Q: What are the target and the starting antibody?

A: The target is the gas vesicle synthesis protein GvpO from Clostridium, possibly one domain of it: MLMVSIINSVNKFFEEVLEEKCRILGVVKDGENWKSICEVQIDPEYTTRKGIGDMVEIYNVYLDDKQEIVGYEVVSTQRRAMENNGFI

The starting antibody Fv, with each chain numbered sequentially, is: VH: EVQLVESGGGLVQPGGSLRLSCAASGFSIYLATIHWVRQAPGKGLEWIGEIDGTTLTTNVHEKFKDRFTISVDKAKNSAYLQMNSLRAEDTAVYYCTRFWFNLNTGEEVAVWGQGTLVTVSS VL: DIQLTQSPSSLSASVGDRVTITCRASESVLLNRRNRLQWYQQKPGKAPKLLIYAASKLASGVPSRFSGSGSGTDFTLTISSLQPEDFATYYCQQSVTGITFGQGTKLEIK

Predicted structure:
């Protein structure tokens, strides 16, 4: 129930505000707040032009104790999450 | 209040090592990405690398990868820059910083520390 | 690495002047429909302060005389009516892969 609410809020945020589809890699609790780790596919036209493989941009999305999104940061550009980056 | 405070700078001889600290307050470093940036006297800003405090994934610029390492300590709410094999050209003010987008204000926020000076000299 | 080249490297101007600083990227910083380009102001002895993000959006507390424009590889920071407190060095910065700063533009007030 609570985890479903977080997932729905994050997906809605990406679709409505960033106009991107995301893949949620994990959700981490900090006290009463939450952080969701998300990936967004880098435009295939860009990666083809650069001759680089399938790449993603990693986002940290922050939620408050009411599961409302309060902010985000762009972490990095990486190869799609086959590197076994940890998350909970 | 959100703050970053750098420390650990000083005078070191060429070939020496130094560890800089970046103490965070007002937020959990475990939930943030911290960047290190340096500025040589009279010169521009140069990005060194970053660490995601949650995953501990680092991204260090190729120029520094073999000499500099970035880490975090959750218990101390701090990030670190370990610098080895220091050279005269590493003389600079070193900053830690966090960038994030605040949806409540609709604005990108950049938090910078005050900087700590490293001098590499014989 | 994406290289950022600013022009000019330095300039002098009078209070009230319109000032334009350009930043050219070695490759496009337009990624997923957003320009990953920021402008910073740095005064001597101080940490940089964010002025503009996403090429054209004004950061909180930044006077409206500052504006940014451009897309892809060519970007401009404009100060519409220069004030004495605008004496500083200005940097553009990209965040597509890693982070790169321009070499800086030193603005001296007359």
């Amino acid at each position: 129930m609570l985890m479903v609410s977080i997932i729905n809020s994050v997906n809605k945020f990406f679709e409505e505000v960033l106009e991107e589809k995301c893949r949620i890699l994990g959700v981490v609790k900090d006290g009463e707040n939450w952080k969701s780790i998300c990936e967004v596919q880098i435009d295939p036209e860009y990666t083809t032009r650069k001759g680089i493989g399938d790449m993603v941009e990693i986002y940290n999305v922050y939620l408050d104790d009411k599961q409302e999104i309060v902010g985000y940061e762009v972490v990095s550009t990486q190869r799609r999450a086959m590197e076994n980056n940890g998350f909970i | 209040e959100v703050q970053l405070v750098e420390s650990g700078g000083g005078l070191v001889q060429p070939g020496g090592s130094l560890r800089l600290s970046c103490a965070a307050s007002g937020f959990s470093i475990y939930l943030a990405t911290i960047h290190w940036v340096r500025q040589a006297p009279g010169k521009g800003l140069e990005w060194i690398g970053e660490i995601d405090g949650t995953t501990l994934t680092t991204n260090v610029h190729e120029k520094f990868k073999d000499r500099f390492t970035i880490s975090v300590d959750k218990a101390k709410n701090s990030a670190y820059l370990q610098m080895n094999s220091l050279r005269a050209e590493d003389t600079a003010v070193y900053y830690c910083t966090r960038f994030w987008f605040n949806l409540n204000t609709g604005e990108e926020v950049a938090v910078w520390g005050q900087g700590t000076l490293v001098t590499v000299s014989s | 690495d994406i290289q950022l080249t600013q022009s000019p490297s330095s300039l002098s101007a009078s209070v009230g002047d319109r000032v334009t600083i350009t930043c050219r990227a070695s490759e496009s910083v337009l990624l997923n429909r957003r320009n990953r380009l920021q402008w910073y102001q740095q005064k001597p002895g101080k940490a940089p302060k964010l002025l503009i993000y996403a090429a054209s959006k004004l950061a909180s507390g930044v006077p409206s005389r500052f504006s940014g424009s451009g897309s892809g590889t060519d970007f401009t920071l404009t100060i519409s009516s220069l004030q004495p407190e605008d004496f500083a060095t200005y940097y553009c910065q990209q965040s597509v892969t890693g982070i790169t700063f321009g070499q800086g533009t030193k603005l001296e007030i007359k």

Q: Where does the antibody sit?

A: The heavy chain lies across target strands bearing K35, Y62 and V70 to E73. The light chain reaches target E19, E20, I42, Y46, E57 and T77. All structures and binding effects here are computed, not measured.

Q: What comes of heavy-chain F101Y and L103V with light-chain N32L?

A: Predicted affinity rises, and this becomes the parent sequence. Both CDR-H3 residues keep their backbone hydrogen bonds and packing, Y101 with target Y72, and V103 around V70 and F13. In CDR-L1, leucine trades hydrogen bonds to target E20, Q41 and D43 for packing against E20, V40, I42 and E57. That partly greasy patch may suit leucine, but the mutations arrive together, and the heavy chain also gains contacts with target D30.

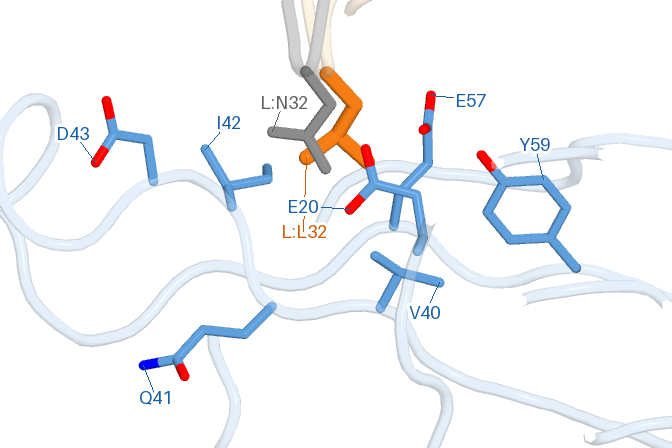
Light-chain N32L near target E20, V40, I42 and E57, with the old side chain gray, the new one orange and target residues blue. Each close-up shows one of several predicted models, with close polar atoms joined by dashes; the text follows the consensus of the predictions, so the two can differ.

Q: And heavy-chain L31K, T33V and V103I?

A: The variant ranks worse, with no reliable pose. In CDR-H1, L31 packs against target D30, K35 and Y62, so lysine might be repelled by K35. Valine lacks the hydroxyl that T33 offers target E73, and isoleucine adds bulk near F13. Any of these could be responsible.

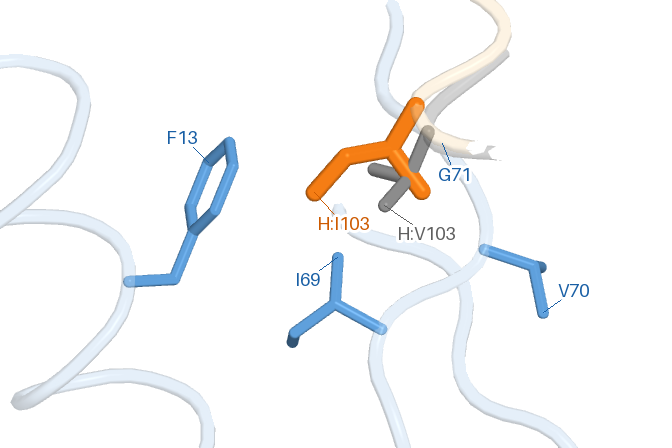
Heavy-chain V103I beside target F13, I69, V70 and G71.

Q: What about heavy-chain Y30S and R98S with light-chain R33L?

A: By the model, this is far less likely to bind, and its placement is uncertain. In the parent sequence, heavy-chain Y30 rests on target D30, R98 pairs with E73, and light-chain R33 pairs with E19 and E20. Removing both arginines plausibly leaves those acids without partners.

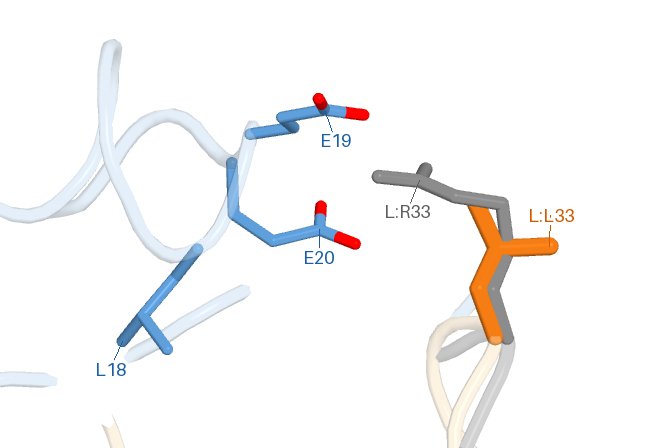
Light-chain R33L near target L18, E19 and E20, with the variant overlaid on the earlier pose.

Q: What does heavy-chain D52E do?

A: Computed binding goes up sharply, and the mutation is kept. This CDR-H2 residue retains its salt bridge to target K35 and hydrogen bond to N60, and now packs on V75. Heavy-chain L31 also gains a backbone hydrogen bond to K35. The longer reach seems to outweigh approaching the like charge of target E73.

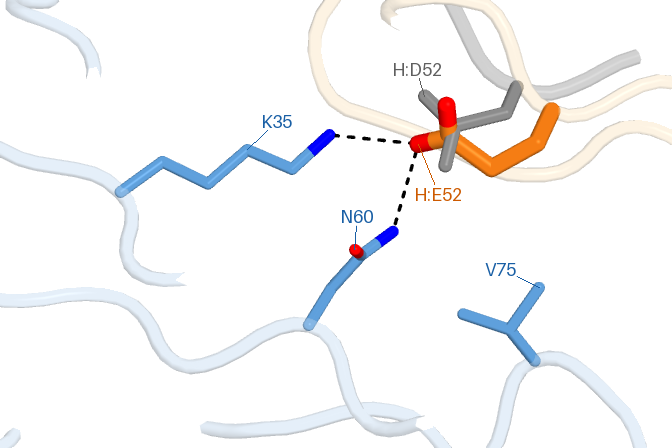
Heavy-chain D52E with target K35, N60 and V75.

Q: How does heavy-chain R98Q fare?

A: It ranks worse. Arginine in CDR-H3 forms a salt bridge with target E73 and a hydrogen bond with Y62, whereas glutamine only hydrogen-bonds to E73. Both charge and length probably matter.

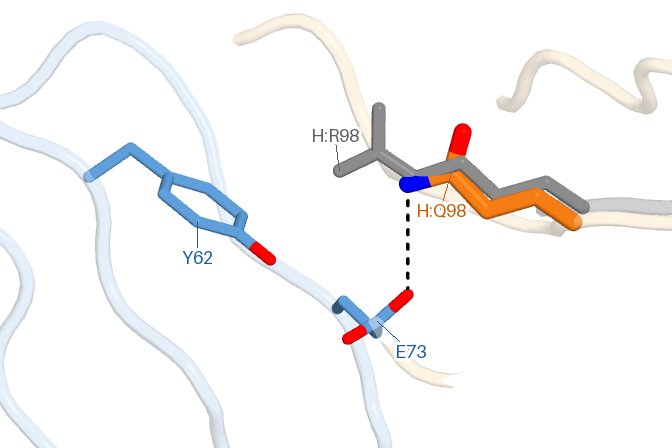
Heavy-chain R98Q beside target Y62 and E73.

Q: And heavy-chain W100M?

A: Predicted affinity falls steeply. Tryptophan only grazes target Y72 and E73, while methionine packs on Y62. However, heavy-chain E52 loses target V75, and light-chain R34 loses its hydrogen bond to Y59. The large ring may support the surrounding loops, a role its own target contacts would not reveal.

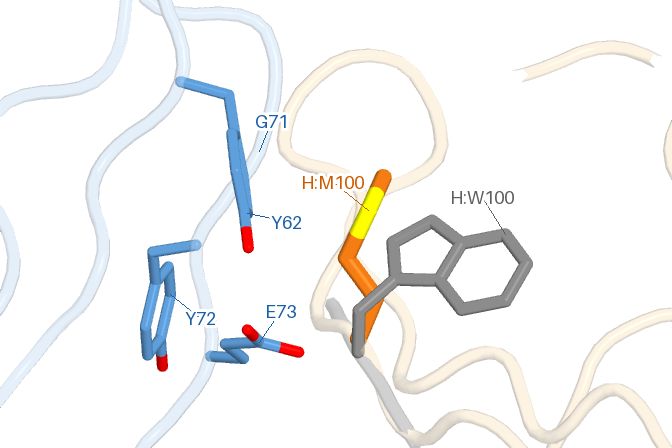
Heavy-chain W100M among target Y62, G71, Y72 and E73.

Q: What happens with heavy-chain Y30D and light-chain L32R and R33I?

A: The design ranks far worse, despite new heavy-chain contacts with target N60, V75 and S76. Heavy-chain position 30 loses its faint touch on target K35. Light-chain R32 takes over the salt bridge to target E20, but leucine's packing on V40 and E57 disappears, and I33 merely packs against E19. Shifting the charge along the loop may be a poor exchange, though the aspartate could also contribute.

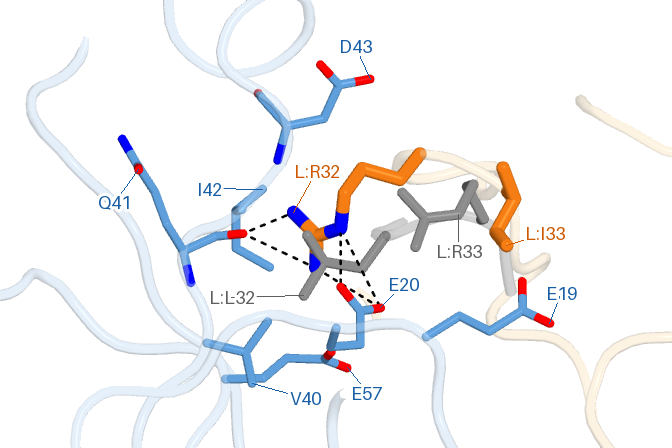
Light-chain L32R and R33I near target E19, E20, V40 and E57, with the old binder overlaid on the new pose.

Q: How about heavy-chain T55E, R98Y and Y101V?

A: Computed binding drops a long way, and no dependable pose emerges. T55 only brushes target I37 and I88, but tyrosine cannot reproduce R98's salt bridge to E73, and valine removes the ring lying on Y72. The harm at position 98 would fit the glutamine result, although this step cannot isolate it.

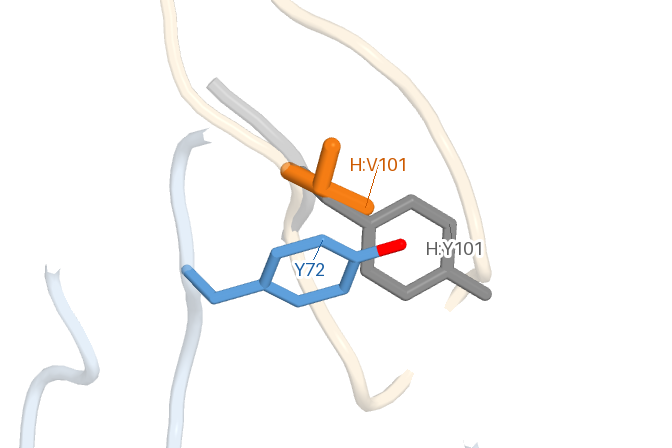
Heavy-chain Y101V beside target Y72.

Q: What follows from heavy-chain W100H with light-chain E27Y and R36N?

A: The model finds this much less likely to bind. Light-chain Y27 packs on target Y46 and K50 and hydrogen-bonds to their backbone, where glutamate had little contact. But light-chain N36 loses arginine's salt bridge to target E57, and heavy-chain H100 settles on Y62, as methionine did. Those changes may outweigh the tyrosine's added contacts.

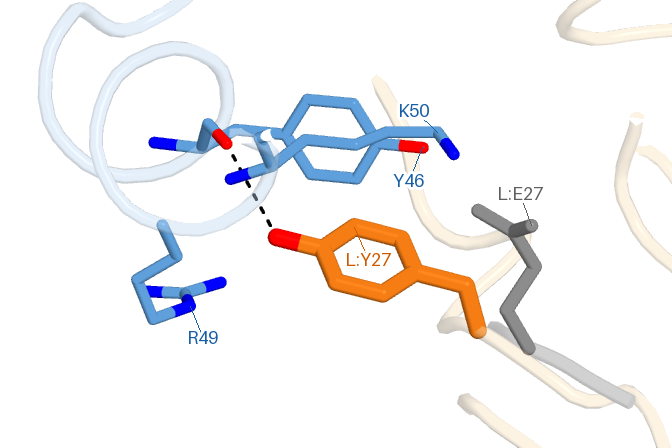
Light-chain E27Y with target Y46, R49 and K50.

Q: And heavy-chain T105L with light-chain L30V and T97I?

A: Predicted affinity rises, and all three join the parent sequence. In CDR-L3, I97 packs on target Y46 and T77, where threonine had no stable contact. Light-chain V30 just reaches Y46, and heavy-chain position 105 has no lasting target contact either way. Isoleucine's hydrophobic packing is the most visible explanation, though it is not tested alone.

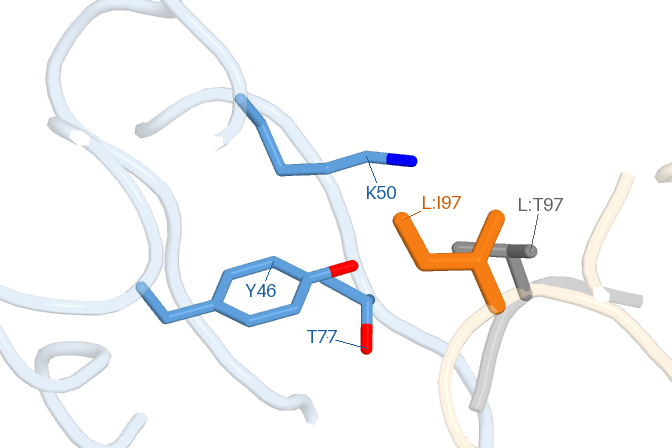
Light-chain T97I near target Y46, K50 and T77.

Q: What about heavy-chain V103L with light-chain V30L and I97N?

A: Computed binding goes down. Heavy-chain L103 keeps most contacts but loses target G71, light-chain L30 slips away from Y46, and polar N97 gives up Y46 and T77. This fits a preference for packing there, although the effects cannot be separated.

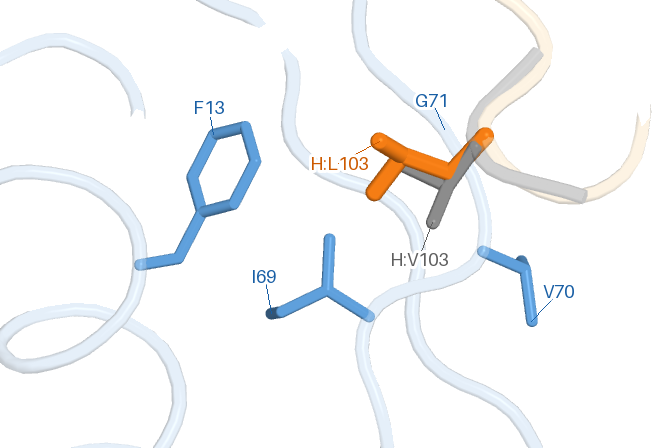
Heavy-chain V103L against target F13, I69, V70 and G71.

Q: What does heavy-chain T55G do?

A: It ranks worse. Threonine's light touch on target I37 vanishes, and neighboring heavy-chain T54 loses both I37 and its hydrogen bond to K35. CDR-H1 rearranges its contacts too. Glycine's flexibility may loosen CDR-H2.

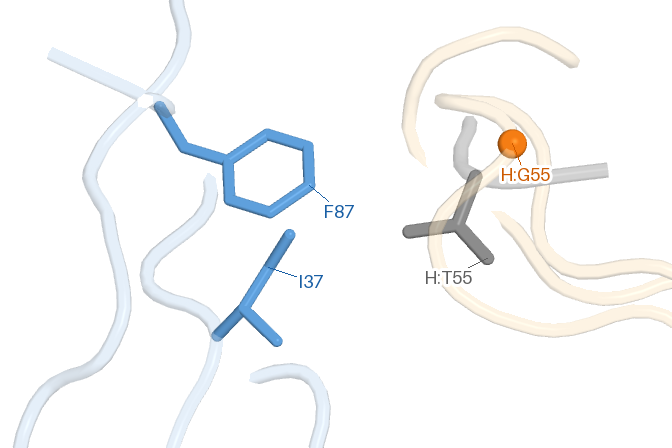
Heavy-chain T55G near target I37 and F87.

Q: And heavy-chain E52Q?

A: Predicted affinity falls. Glutamine still packs on target V75 but loses the K35 salt bridge and N60 hydrogen bond. Since it is nearly the same size as glutamate, the negative charge appears important.

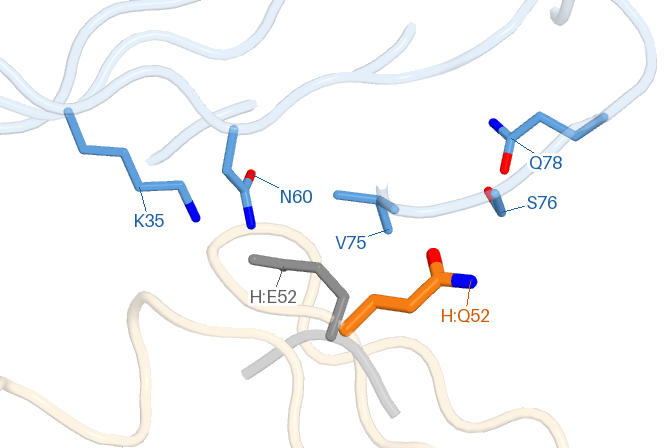
Heavy-chain E52Q with target K35, N60 and V75.

Q: How does light-chain L31R turn out?

A: By the model, it is less likely to bind. Leucine packs on target I42 and Y46, while arginine scarcely reaches E57. Light-chain E27 also loses its salt bridge to target K50, and I97 loses T77. This patch seems to prefer a nonpolar side chain.

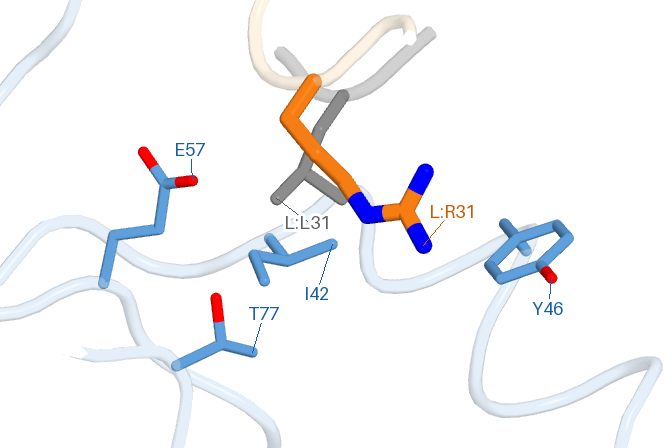
Light-chain L31R among target I42, Y46, E57 and T77.

Q: And heavy-chain N102D?

A: Computed binding is about the same, so the parent sequence stays. Either residue only skims target V70, which may explain the tolerance. Light-chain R34 gains a hydrogen bond to the backbone of target V17, without evident benefit.

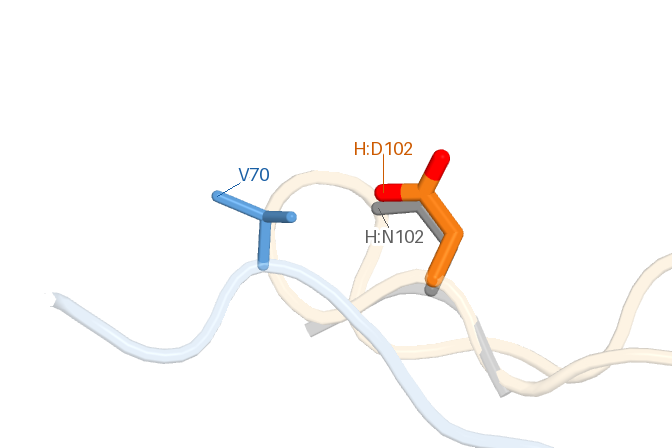
Heavy-chain N102D beside target V70.

Q: Which design is best overall?

A: It carries heavy-chain D52E, F101Y, L103V and T105L with light-chain L30V, N32L and T97I. It ranks far better than the start, and its predicted interface is confident.

Its sequence is: VH: EVQLVESGGGLVQPGGSLRLSCAASGFSIYLATIHWVRQAPGKGLEWIGEIEGTTLTTNVHEKFKDRFTISVDKAKNSAYLQMNSLRAEDTAVYYCTRFWYNVNLGEEVAVWGQGTLVTVSS VL: DIQLTQSPSSLSASVGDRVTITCRASESVVLLRRNRLQWYQQKPGKAPKLLIYAASKLASGVPSRFSGSGSGTDFTLTISSLQPEDFATYYCQQSVIGITFGQGTKLEIK

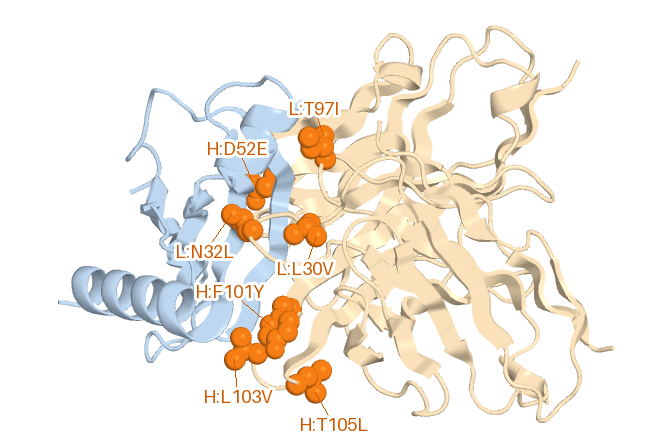
The final complex, with the target pale blue, the binder pale orange and side chains that differ from the start as orange spheres.

Q: What does this target want from a binder?

A: The predictions favor matched charges alongside hydrophobic packing. Single mutations support heavy-chain glutamate at 52 for target K35, N60 and V75, arginine at 98 for E73 and Y62, tryptophan at 100 and threonine at 55, plus light-chain leucine at 31 for I42 and Y46.

Combined steps give weaker support to light-chain L32 near target V40, I97 on Y46 and T77, and R33 and R36 facing E20 and E57. They likewise favor heavy-chain L31 and T33 by target K35 and E73, with an aromatic at 101 and valine at 103 backbone-bonded along the V70 to Y72 strand.

The predictions disfavor neutralizing the charges at heavy-chain 52 or 98, shrinking the tryptophan, putting glycine at 55, or placing arginine on the I42 and Y46 patch.